User: What is the target, and where does the binder sit?

Reply: It is an alcohol dehydrogenase-like N-terminal domain-containing protein from Rotaria, possibly just one domain. The site spans hydrophobic I98, F100, V118, L132 and L133, with D115, R116, Y63 and F75 around them. Every structure and outcome here is computed, not measured.

User: The target is MASSEANERPRLISAMELVGAGGYDKLQIKKIPYREPNSDEVVIRVKFAGLNFADLMRRQGLYSPAPKFPYVPGFEASGVVEAIGSNVSQLAVGDRVIAFAGDGMWADLVTLSNDRCVKMPDNMSFEDGAALLVN
The starting 88-residue minibinder, our initial reference, is SMSYFEFLVKIVDLLFNFLEDEGVIAEGPRIFLEEIKEELKEVIKNEGKMSDEDLKRAYRKLKKELRDALKEIMEAIREKREKREKEN

A model of the two together, with the target as the first chain:
Amino acid sequence: MASSEANERPRLISAMELVGAGGYDKLQIKKIPYREPNSDEVVIRVKFAGLNFADLMRRQGLYSPAPKFPYVPGFEASGVVEAIGSNVSQLAVGDRVIAFAGDGMWADLVTLSNDRCVKMPDNMSFEDGAALLVN
Amino acid sequence: SMSYFEFLVKIVDLLFNFLEDEGVIAEGPRIFLEEIKEELKEVIKNEGKMSDEDLKRAYRKLKKELRDALKEIMEAIREKREKREKEN
Repeated sequence: MASSEANERPRLISAMELVGAGGYDKLQIKKIPYREPNSDEVVIRVKFAGLNFADLMRRQGLYSPAPKFPYVPGFEASGVVEAIGSNVSQLAVGDRVIAFAGDGMWADLVTLSNDRCVKMPDNMSFEDGAALLVN
Repeated sequence: SMSYFEFLVKIVDLLFNFLEDEGVIAEGPRIFLEEIKEELKEVIKNEGKMSDEDLKRAYRKLKKELRDALKEIMEAIREKREKREKEN
């Protein structure tokens, strides 16, 4: 195999990490390990993530307990199912979904419980999906 | 294939799951979500008999109610955090 060395490194994804308490100066772009889904999880390729940073910080003041630093913020996103765990039956690879959780959406891929995802209607745009719950 | 109102029912279920996983015990947000879900069921029942204009109005109203419910969930989470921090 001409690329055997590539198979010995963990797959990495790009994400925005919040590395400490504070403002914009605590957000850093990082390469973090891809996390394989367990049997009840899915992996979403993020197309749009909701909220700008100011709105995130306002919501974070409401959210308790906060994840320990460092963590990837983002409460909501729209995207495409890239992988499913063995027990996932209501979603399939290629489905367009909204995902909603306490964190993790400011990344190329997010792995989360399938019950945090809802299949979007065929004619709903990713932009509209990610904005569904935004005031 | 799925109607927008059936989609919103699934969003209500997602918000119930979020509320449960965050350990929120306040009854207000749960009651609000149940009321929204019952309203959605009624719209779905009558969807074929409603004009496009009435459906658009119902959709906008229900989206606003879901956003209001999320605000209540987030406030309940904040109140839980503040109580826990004072006790620790």

What does binder mutant K10S+R78F+R81K do?

Reply: K10 touches target V118, R78 touches L62, and R81 hydrogen-bonds to the Y63 backbone. The modelled interaction gets weaker. S10 and F78 keep those partners, but K81 has none, and binder R67 loses contacts, which may contribute.

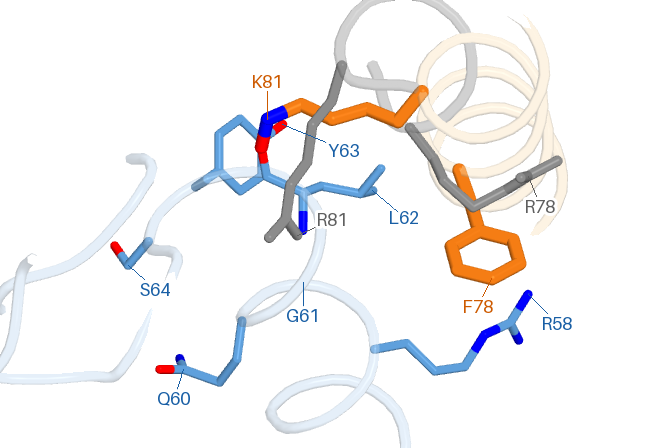
R81K and R78F near target L62, Y63 and S64, with old side chains gray, new ones orange and target residues blue. Only one of the repeated predictions is pictured each time, with dashes for its possible hydrogen bonds; a bond that most other predictions lack is treated as absent in the text.

User: And L70M+I77F+R78N?

Reply: L70 rests on target F100 and L133, I77 on Y63, and R78 on L62. This underperforms in silico. N78 hydrogen-bonds to Y63 and F77 reaches G102, but M70 trades F100 for F75, possibly a poor exchange.

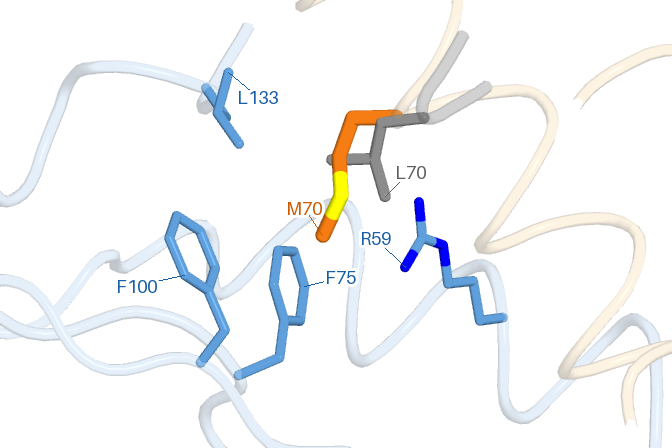
L70M near target F75, F100 and L133.

User: L14N+E75M+I77F?

Reply: L14 contacts target F100 and R116 through V118, E75 grazes L62, and I77 meets Y63. The predicted loss is large. The pose shifts and binder Y4 leaves target N123. N14 bonds to the D115 backbone, but its amide may suit the hydrophobic surroundings poorly.

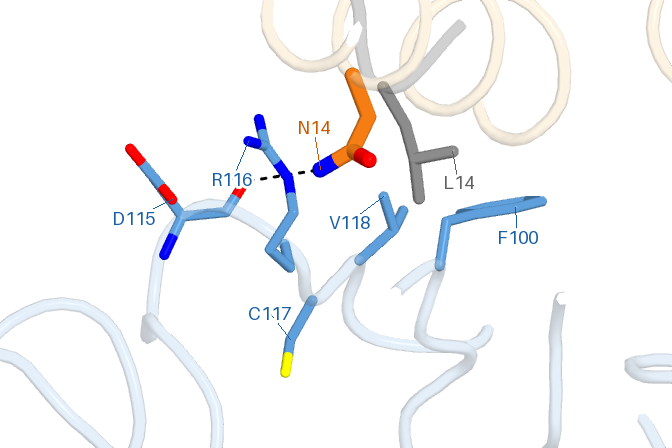
L14N beside target F100, D115 and V118.

User: What about R67Q+L70I+I77V?

Reply: R67 hydrogen-bonds to the target backbone at L132 and V134, L70 touches F100 and L133, and I77 touches Y63. A weaker binder is expected. Q67 bonds to the A131 backbone instead, while I70 loses F100 and V77 loses steady contact, suggesting insufficient hydrophobic reach.

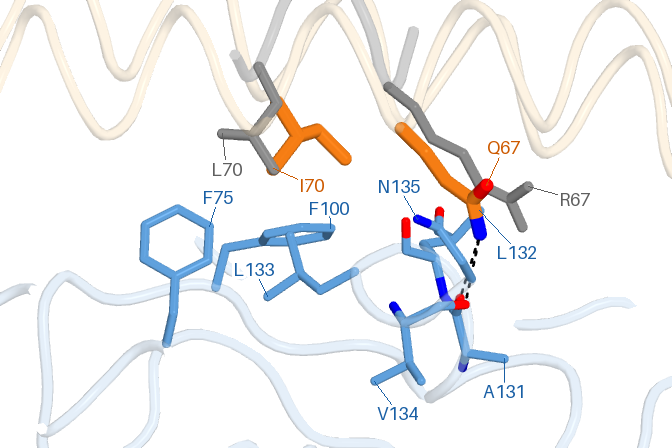
R67Q and L70I near target F100 and A131 through N135.

User: L15D+L70V+R81Q?

Reply: L15 skims target L133, L70 covers F100 and L133, and R81 bonds to Y63. These are predicted to impair binding severely. No reliable pose emerges, so contacts cannot explain it, though aspartate beside a hydrophobic surface is plausibly costly.

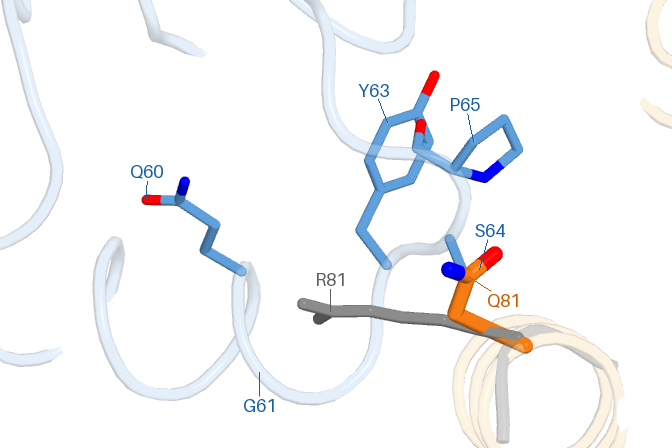
R81Q laid onto the reference pose near target Y63 and S64.

User: And R81M alone?

Reply: R81 lies against target Y63 and S64, bonding to the Y63 backbone. The result is a predicted loss. M81 touches both and L62 but cannot form that bond, which probably matters in this pose. Binder R67 also loses target V134 and N135.

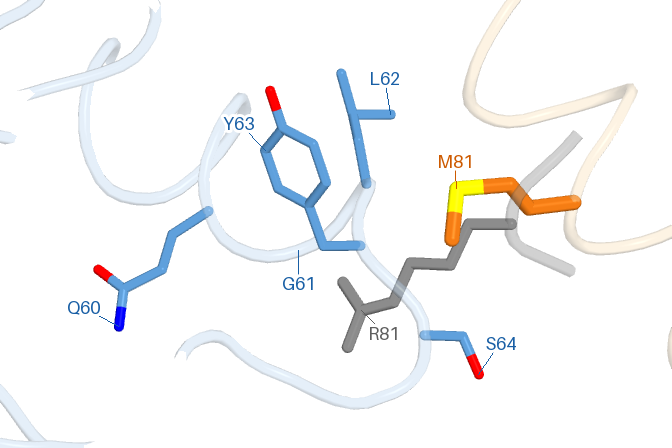
R81M beside target L62, Y63 and S64.

User: Y4H+R67Q+M74Q?

Reply: Y4 contacts target P121, N123 and M124, R67 spans L132 through N135, and M74 touches L62, Y63 and F75. The modelled interaction gets much weaker. H4 and Q67 each keep a hydrogen bond, but Q74 only grazes R59 and F75, so lost packing may contribute.

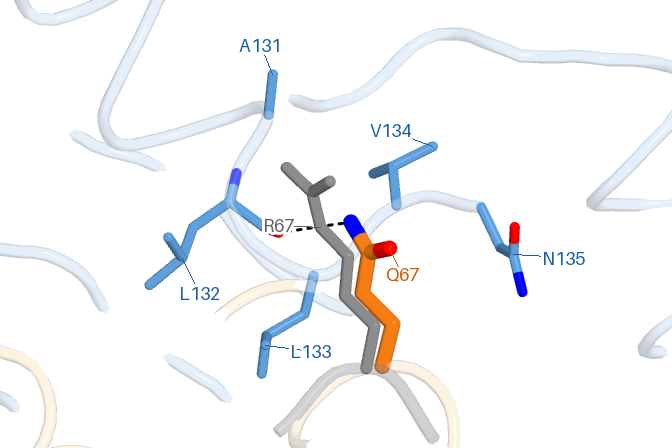
R67Q near target A131 through N135.

User: K10N+I11T+R67Q?

Reply: K10 touches target V118, I11 touches V118 and L132, and R67 bonds to the L132 and V134 backbone. This outperforms in silico and becomes the reference. N10 keeps V118, T11 meets L132 and L133, and Q67 retains the L132 bond. Binder M2 and L66 gain contacts. Smaller side chains may seat the helices better, though no single mutation can be credited.

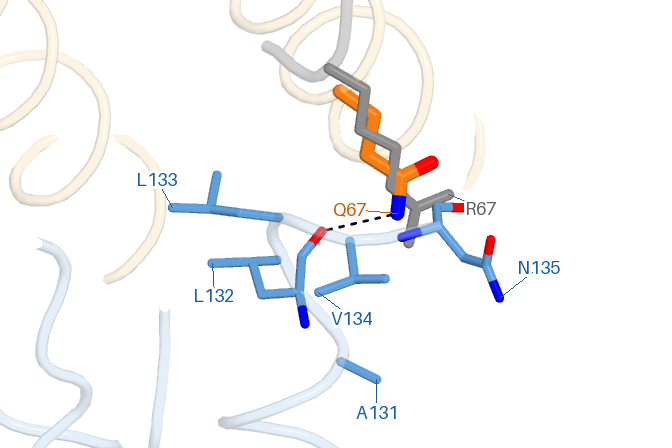
R67Q beside target L132, L133 and V134.

User: S1K+T11I+K63Y?

Reply: S1 brushes target D122, T11 contacts L132 and L133, and K63 touches L132. A far weaker binder is expected. K1 has no steady partner, and the new tyrosine bonds to the A131 and L132 backbone. However, I11 switches to V118, and binder F7 and L8 also leave L132, perhaps through crowding.

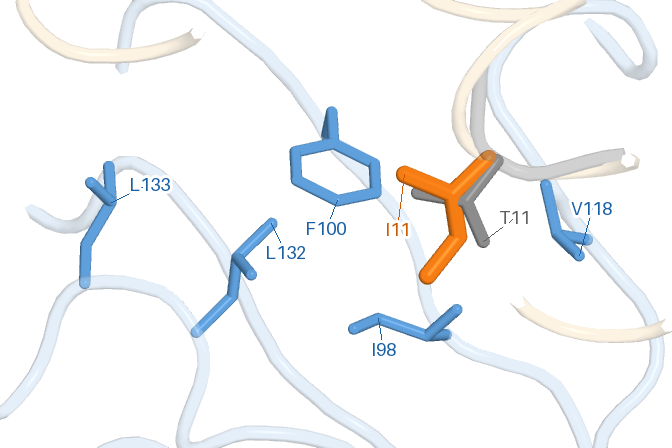
T11I among target V118, L132 and L133.

User: D21E+L70F+R78L?

Reply: D21 forms a salt bridge with target R116 near like-charged D115, L70 touches F100 and L133, and R78 touches L62. The prediction is a loss. The replacements keep the bridge and packing, so the contacts offer little explanation.

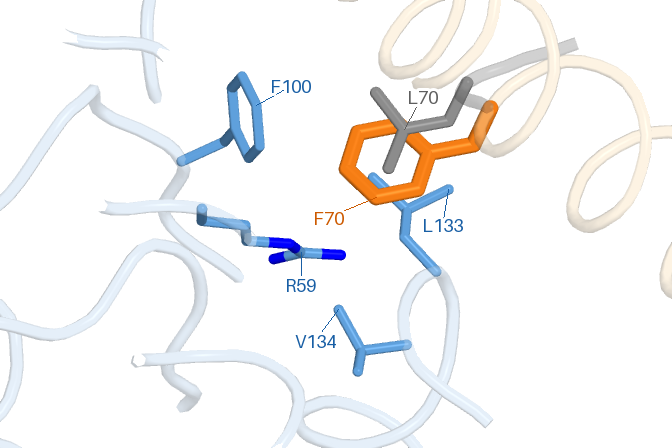
L70F beside target F100 and L133.

User: F18Y+D21P+E22F?

Reply: F18 rests on target F100, D21 pairs with R116, and E22 grazes Y63. This underperforms badly in silico. Y18 adds Y63 and R116, and F22 still only grazes Y63. P21 loses the salt bridge and may distort helix 1.

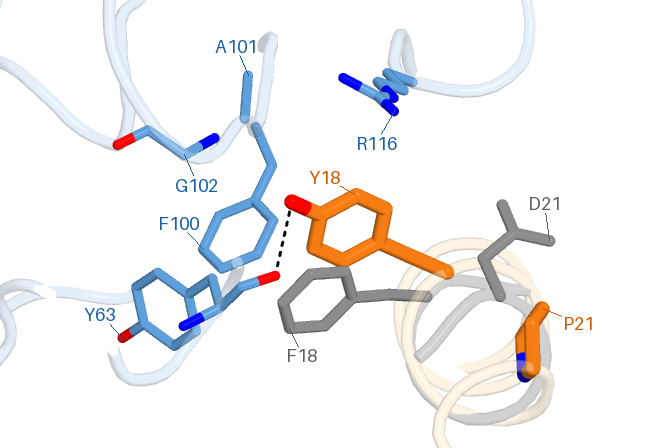
F18Y and D21P near target Y63, F100 and R116.

User: Y4I+N10G+Q67A?

Reply: Y4 hydrogen-bonds to target N123, N10 touches V118, and Q67 bonds to the L132 backbone. These are predicted to impair binding. I4 and G10 make only glancing contact, while A67 keeps L133. Losing both hydrogen bonds is a likely cost.

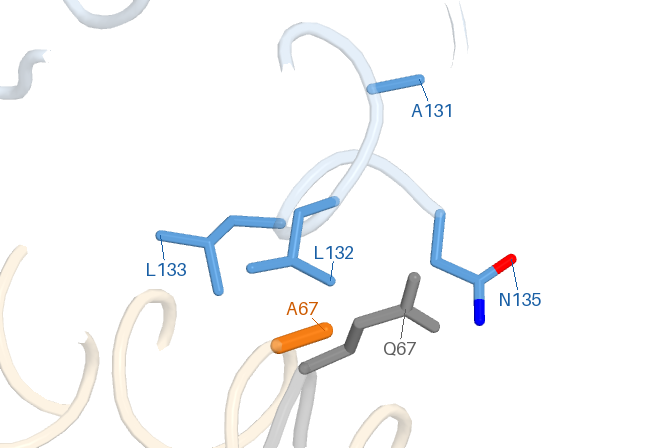
Q67A near target L132 and L133.

User: L14A+M74R+R81M?

Reply: L14 contacts target F100 and R116 through V118, M74 touches L62 and Y63, and R81 bonds to their backbone. The modelled interaction gets stronger, making this the reference. The pose shifts: A14 keeps F100 and R116, R74 pairs with E76 and bonds to the L133 backbone, and M81 meets L56 and F75. Since R81M alone underperforms earlier, its effect may depend on the pose.

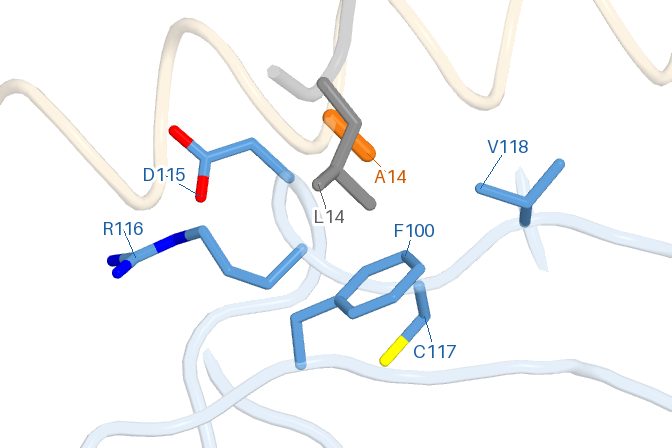
L14A beside target F100, R116 and V118.

User: E22H?

Reply: E22 just brushes target G102. A predicted loss follows, even though H22 makes fuller contact with G102. The contacts leave this unexplained, though losing negative charge could matter.

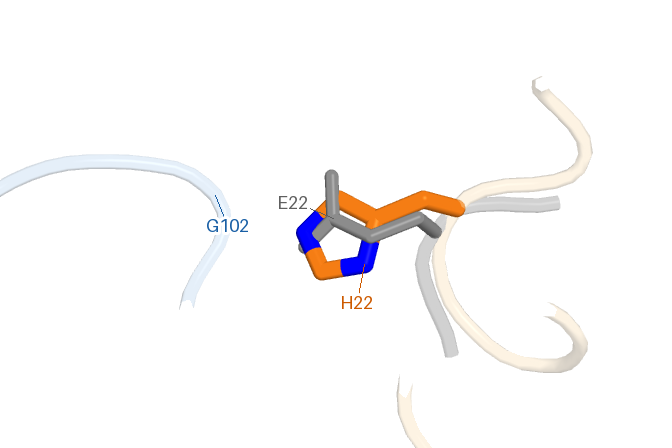
E22H beside target G102.

User: F18L?

Reply: F18 lies against target F100, A101 and R116. The mutation is predicted to improve binding and joins the reference. L18 keeps all three partners. Binder E75 gains a salt bridge to target R59, while binder R74 gains F75 and loses its L133 bond. The smaller leucine may let the binder settle better.

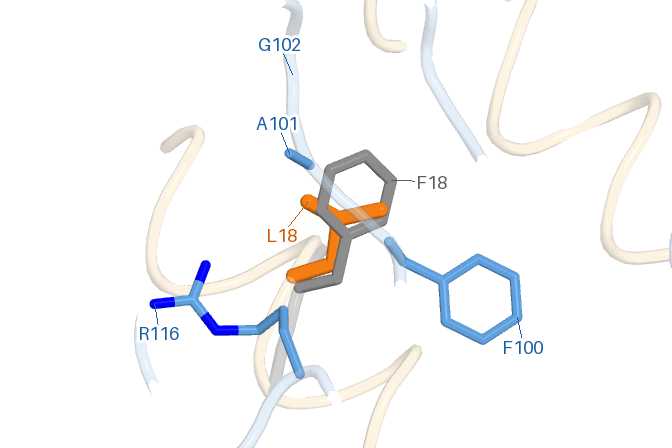
F18L against target F100, A101 and R116.

User: R78A?

Reply: R78 pairs with target D55 and touches F75 and like-charged R59. Predicted binding is essentially unchanged, so the reference stays. A78 only skims R59, suggesting that attraction and repulsion roughly cancel for the arginine.

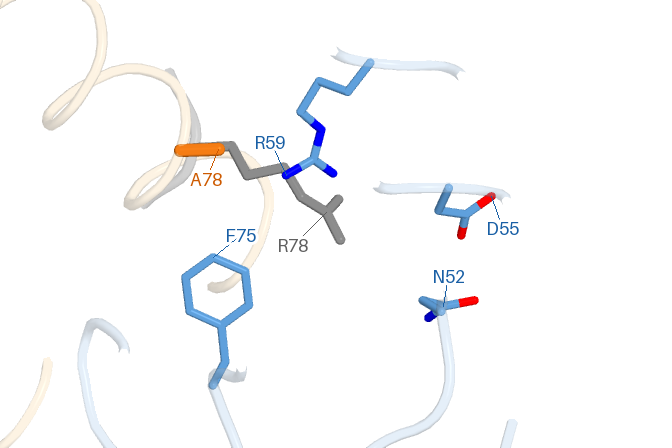
R78A near target D55, R59 and F75.

User: K63A+R74Q+R78A?

Reply: K63 touches target L132, R74 pairs with E76, and R78 with D55. The mutant performs about equally in silico and is not adopted. A63 grazes L132, and A78 meets Y63. Q74 keeps F75 and hydrogen-bonds to E76, so a neutral partner may suffice there.

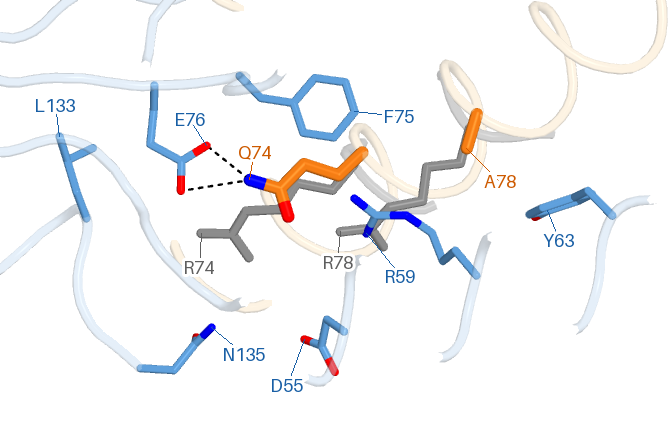
R74Q and R78A near target D55, Y63, F75 and E76.

User: Which design comes out best?

Reply: The one carrying K10N+I11T+L14A+F18L+R67Q+M74R+R81M, expected to be a much stronger binder than the start, with a confidently modelled interface.

Its sequence is SMSYFEFLVNTVDALFNLLEDEGVIAEGPRIFLEEIKEELKEVIKNEGKMSDEDLKRAYRKLKKELQDALKEIREAIREKMEKREKEN

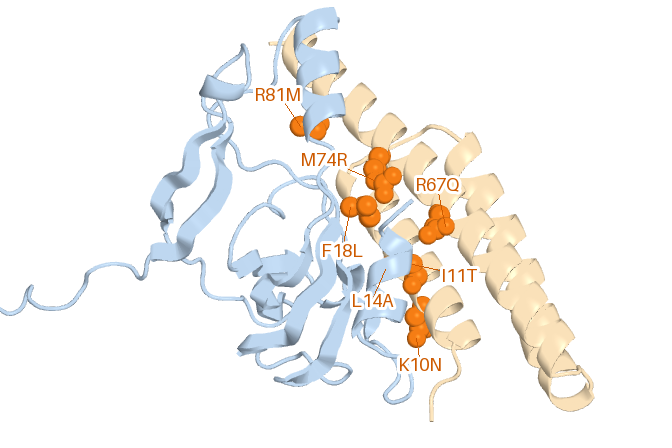
The final complex, with the target pale blue, the binder pale orange and side chains that differ from the start as orange spheres.

User: What does this target want from a binder?

Reply: The predictions favor compact side chains on helix 1, with T11, A14 and L18 around target F100, while F7 covers the hydrophobic patch from I98 to L132. Only the leucine's benefit is isolated. Y4 supplies a hydrogen bond to target N123, and acidic D21 pairs with R116.

On helix 3, they favor Q67 bonding to the target backbone around L132, L70 against F100, and a hydrogen-bond donor at 74 facing E76. Binder E75 and E82 complement target R59, whereas R78 appears dispensable.

They disfavor histidine at binder position 22. More tentatively, because these come in combinations, they argue against replacing L70, adding bulk at 11 and 63, or placing asparagine at 14, aspartate at 15 or proline at 21.